# Variants of a nanobody against YgiN

The target is the quinol monooxygenase YgiN: MSEIIEWVLEMDVRDGQGDNVQPLLEEMVQAAEADEPRTLHCEFYMSDDRRTCTVLERYADNAAVMAHFAQFGGRFADRFTELFMPVRLTVYGPATAAVMSVLAGYGGVRLDRVAGFHR

The starting nanobody, numbered sequentially along its chain, is: DVQLVESGGGLVQPGGSLRLSCAASGFTFSSYHLGWFRQAPGKEREFIGAITAEGDTTFYAVSVKGRFTISRDNSKNTLYLQMNSLRPEDTAVYYCAATSTGKTVFSNRYDYWGQGTLVTVSS

All structures and effects on binding are computed rather than measured, reflecting a prediction model's judgement of the interface.

1. The first round applies H33W/T52N/T57L to the starting binder, the initial incumbent. In CDR1, H33 rests against target A104 and hydrogen-bonds to its backbone. In CDR2, T52 grazes target S101 and G105, while T57 hydrogen-bonds to the side chain and backbone of S101. In the prediction, these swaps appear to compromise binding severely. No reliable pose emerges, but lost hydrogen bonds or the bulk of tryptophan could be responsible.

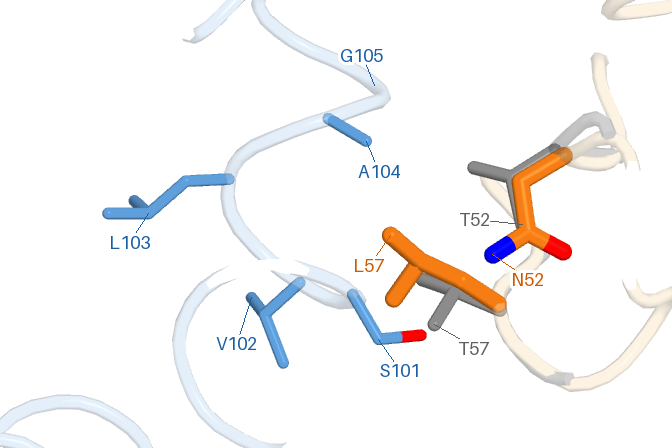
T57L and T52N on the incumbent's pose near target S101 to G105, with old side chains gray, new ones orange and target residues blue. The close-ups each come from a single predicted structure, whose polar contacts are dashed; only those that persist from model to model count as bonds in the text.

2. V105H alters a CDR3 valine that lies against target G105, their backbones joined by a hydrogen bond. Following this swap, predicted binding is sharply reduced. The variant cannot be placed with confidence; so close an approach between backbones may leave no room for an imidazole ring.

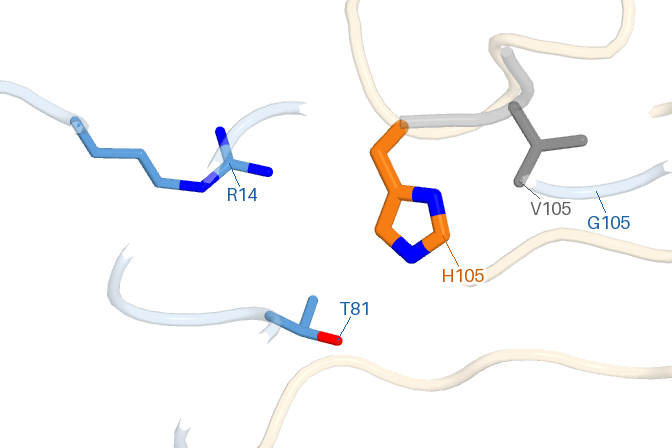
V105H overlaid on the incumbent's pose, with target R14, T81 and G105.

3. T57I/T104M/F106W changes the threonine bonded to target S101 and two CDR3 residues. Binder T104 and F106 both contact target P86 and Y106; T104 also hydrogen-bonds to the backbone of target G105, and F106 reaches target T81. The combination greatly weakens predicted affinity. Its pose is uncertain, and the loss of two hydroxyls cannot be separated from possible crowding by the larger side chains.

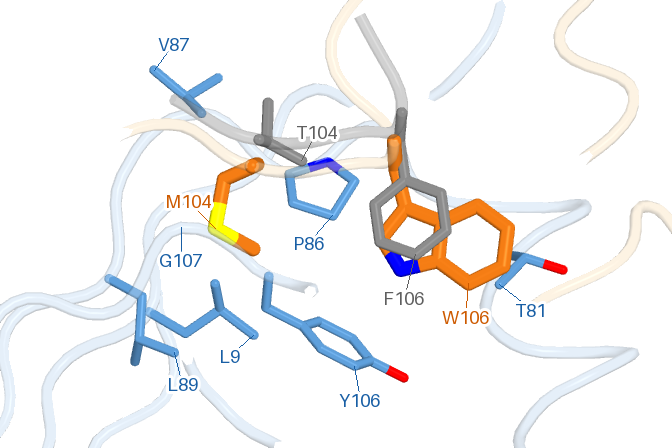
F106W and T104M beside target T81, P86 and Y106.

4. E54S/D56G/K103P removes three charged binder residues. D56 hydrogen-bonds to target S101, whereas E54 only brushes target S101 and A104, and K103 skims target A104, G105 and G107. The net result is much poorer computed binding. There is no dependable pose to inspect, though proline may distort CDR3 just ahead of its contacting residues.

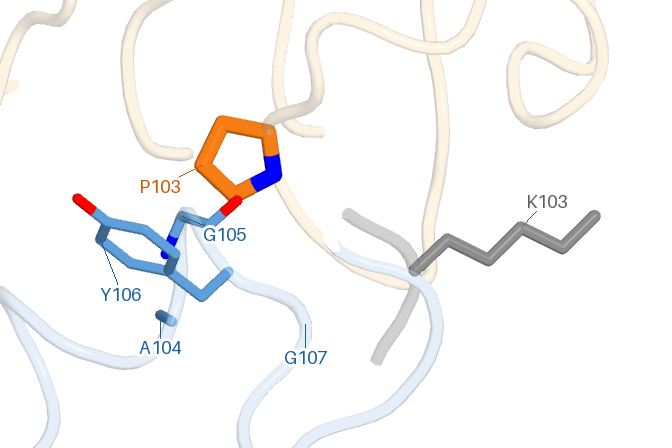
K103P on the incumbent's pose, beside target A104 to G107.

5. H33N/T52L/T57I replaces the histidine on target A104 and both threonines near target S101. When modelled, this binder falls far short of the incumbent. Its placement is unresolved, but purely aliphatic side chains at 52 and 57 would plausibly deprive the target serine of polar partners.

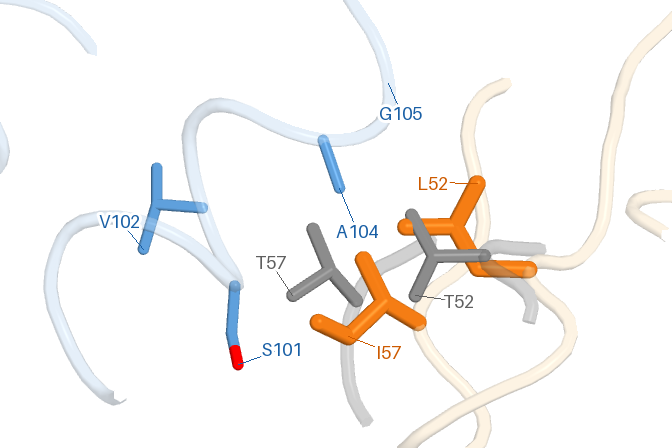
T52L and T57I with target S101, V102, A104 and G105.

6. F106E substitutes a carboxylate for the binder ring that lies against target T81, P86 and Y106. For this variant, binding is expected to deteriorate greatly. No convincing complex forms, probably because glutamate gives up aromatic packing and is costly to bury against proline and tyrosine.

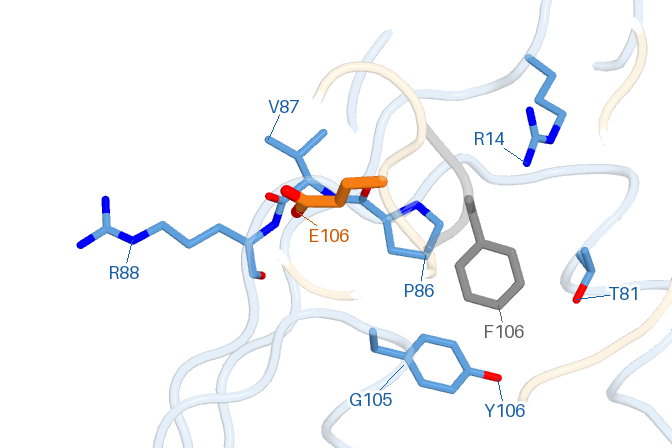
F106E superposed on the incumbent's pose, with target R14, T81, P86 and Y106.

7. T52E/V105N/F106Y combines a swap near target S101 with changes to the valine on target G105 and the phenylalanine on target T81, P86 and Y106. According to the calculation, the set appears to impair binding badly. The geometry is uncertain, although each swap adds polarity where shedding water may be unfavorable.

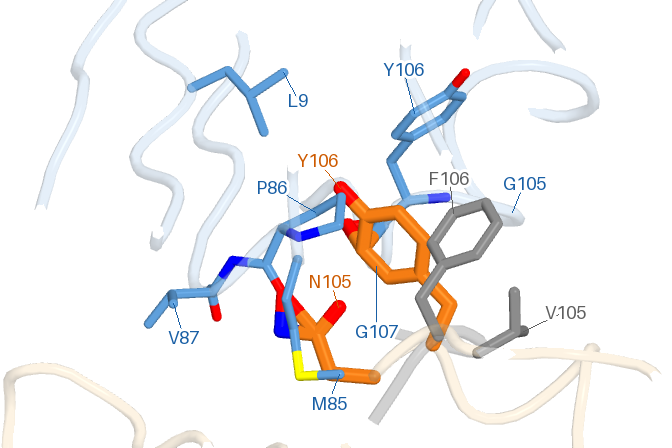
F106Y and V105N near target M85, P86, G105 and Y106.

8. D56E/F59V/T104A lengthens the aspartate bonded to target S101 and shortens two binder residues: F59, which covers target G105 and Y106, and T104, which touches both of these and target P86. After these swaps, predicted binding is reduced, though less drastically than in earlier rounds. The new contacts cannot be assigned, but smaller side chains may leave target Y106 poorly covered.

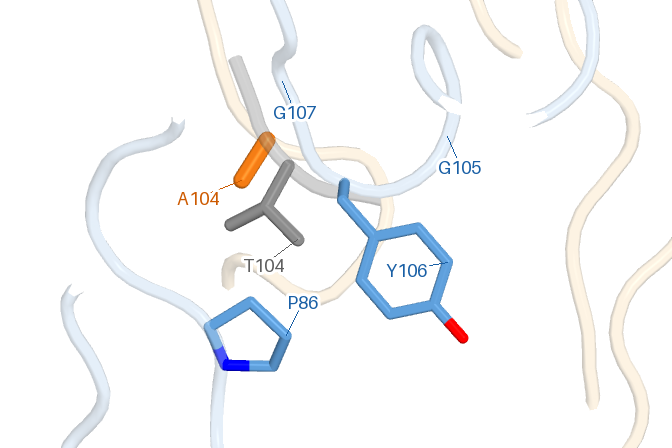
T104A on the incumbent's pose, with target P86, G105 and Y106.

9. H33M/T52S/G102N alters the histidine on target A104, the threonine grazing target S101 and G105, and a CDR3 glycine in faint contact with target G107 and V109. Together the swaps weaken computed affinity substantially, so the starting design remains the incumbent. No trustworthy pose identifies the cause; one possibility is that CDR3 needs the conformational freedom of glycine.

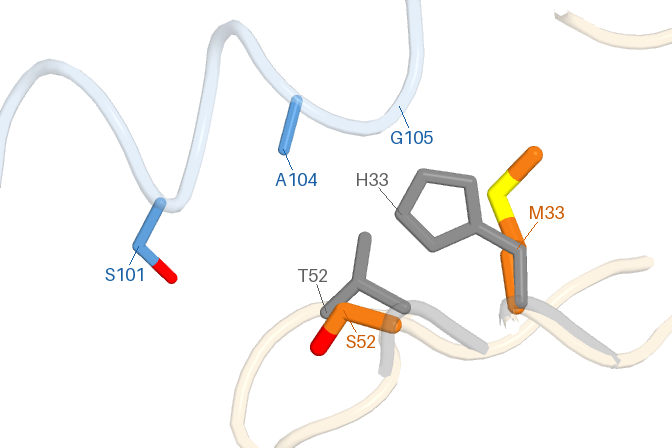
H33M and T52S overlaid on the incumbent's pose, with target S101, A104 and G105.

10. H33M/D56S/T57H exchanges the binder residues that hydrogen-bond to target A104 and S101. The outcome is improved predicted binding, and all three swaps are carried forward. M33 packs against target A104 without the hydrogen bond, S56 keeps a bond to target S101, and H57 trades the threonine's bonds for packing against target V102. Binder S107 also gains contact with target M85. Broader nonpolar contact may explain the gain, although this round isolates no single swap.

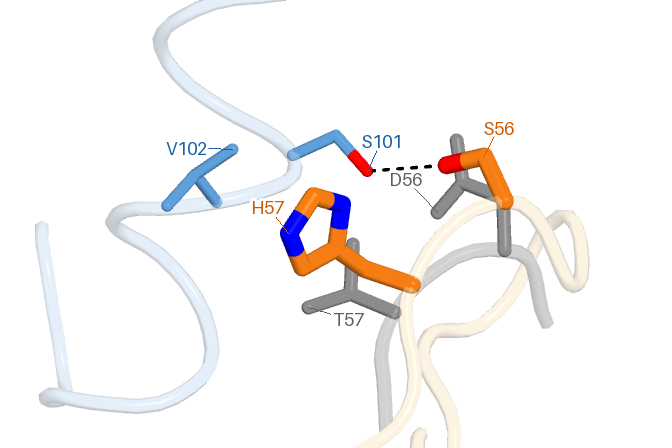
T57H and D56S beside target S101 and V102.

11. H57I/S107P changes the new incumbent's contacts with target V102 and M85, respectively. On assessment, the variant is predicted to underperform the incumbent by a wide margin. It has no well-defined pose; branched isoleucine may fit poorly where the flat histidine lies, or proline may strain CDR3.

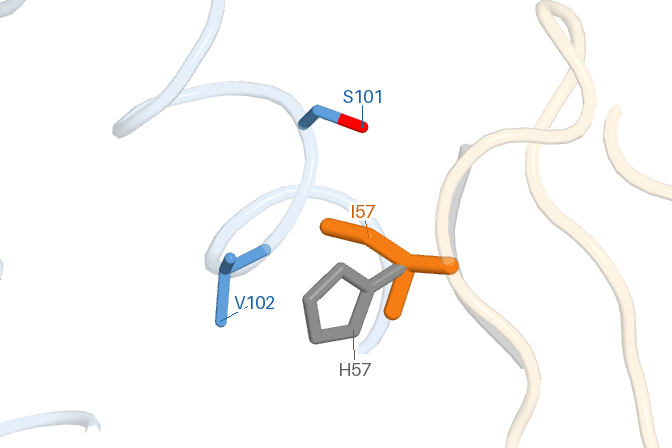
H57I on the incumbent's pose, with target S101 and V102.

12. M33H returns the binder methionine on target A104 to histidine. For this variant, modelled binding deteriorates steeply, and M33 stays. The histidine still lies against A104 and even regains its hydrogen bond to the backbone, so the contacts do not explain the loss. The single swap does show that methionine is favored in this background, and that an extra hydrogen bond need not improve a design.

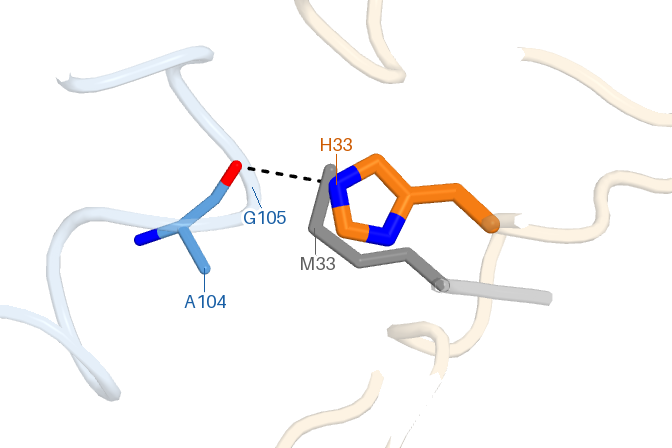
M33H beside target A104 and G105.

13. S107T adds a methyl group to the CDR3 serine that touches target M85. In the model, this small change appears to undermine binding severely. The binder finds no assured placement, which suggests that the contact or the local loop shape cannot accommodate a branched side chain.

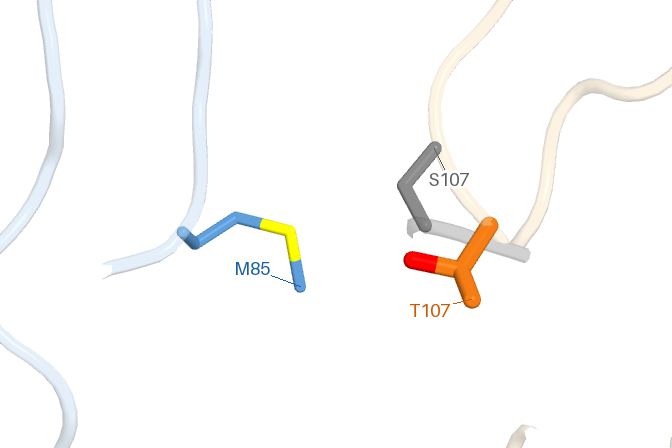
S107T superposed on the incumbent's pose, with target M85.

14. S56G removes the CDR2 side chain that hydrogen-bonds to target S101. Following the swap, predicted binding is enhanced, and the variant becomes the incumbent. G56 scarcely touches S101, but binder T52 now hydrogen-bonds to both the side chain and backbone of that serine. Glycine may let the loop settle so that T52 takes over. It also appears in round 4, where different neighbors and accompanying swaps may mask any benefit.

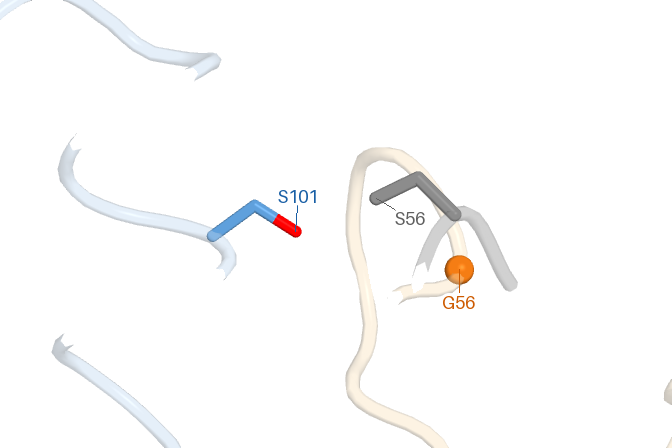
S56G beside target S101.

15. H57Y places a larger ring at the binder position resting on target V102. The swap markedly weakens expected affinity, and H57 is retained. Without a credible pose the reason is tentative, but tyrosine may be too long to lie against this helix as histidine does.

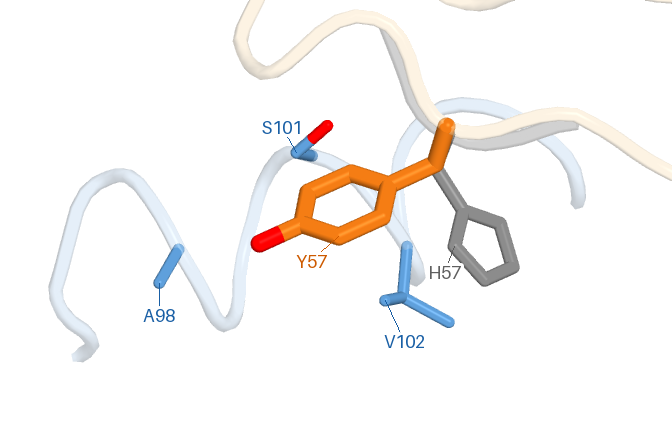
H57Y on the incumbent's pose, with target A98, S101 and V102.

16. G55S/N108D changes a CDR2 glycine that grazes target S101 and a CDR3 asparagine with no persistent target contact. The result is better predicted binding, and both swaps are kept. Neither new residue steadily touches the target, so direct contacts do not account for the gain. Loop conformation or overall charge may contribute, and neither swap can be credited alone.

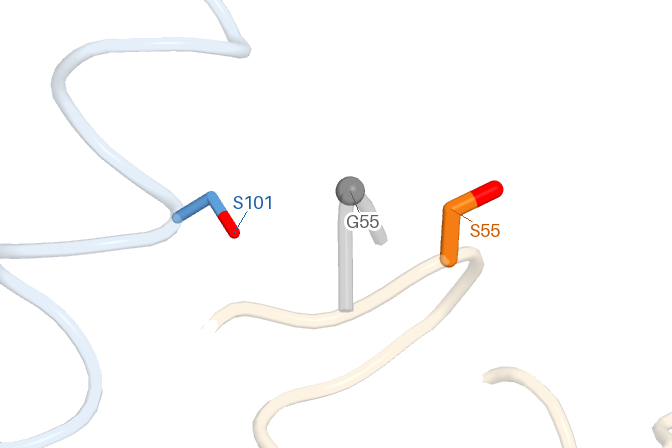
G55S near target S101.

The best design overall comes from round 16. It carries H33M/G55S/D56G/T57H/N108D relative to the start, is predicted to bind far better, and has a confidently modelled interface. Its sequence is: DVQLVESGGGLVQPGGSLRLSCAASGFTFSSYMLGWFRQAPGKEREFIGAITAESGHTFYAVSVKGRFTISRDNSKNTLYLQMNSLRPEDTAVYYCAATSTGKTVFSDRYDYWGQGTLVTVSS

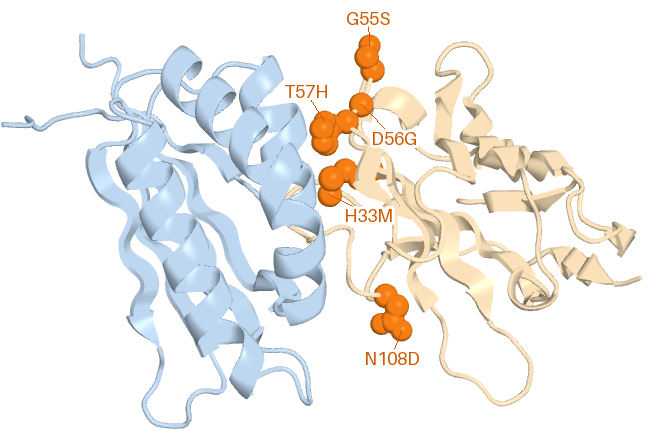
The final complex, with the target pale blue, the binder pale orange and side chains that differ from the start as orange spheres.

The predictions favor a binder that fits closely along the target's helical stretch from S101 to Y106 and extends to the strand residues M85 and P86. In CDR3, this means an aromatic, nonpolar F106 against target T81, M85, P86 and Y106, compact T104 and V105 hydrogen-bonded to the backbone of target G105, and a small S107 beside target M85. Binder F59 covers target G105 and Y106. Framework V62 meets target D78 and E82, and binder K65 forms a salt bridge with D78, although neither framework position is varied.

Along the helix, the preferred binder residues are methionine at 33 against target A104, histidine at 57 against target V102, and threonine at 52 to hydrogen-bond with target S101, apparently helped by glycine at 56. Single swaps in the binder argue against histidine at 33 or 105, glutamate at 106, threonine at 107 and tyrosine at 57. Aliphatic residues at 57 and prolines in CDR3 also look unfavorable, though that evidence comes only from combined swaps.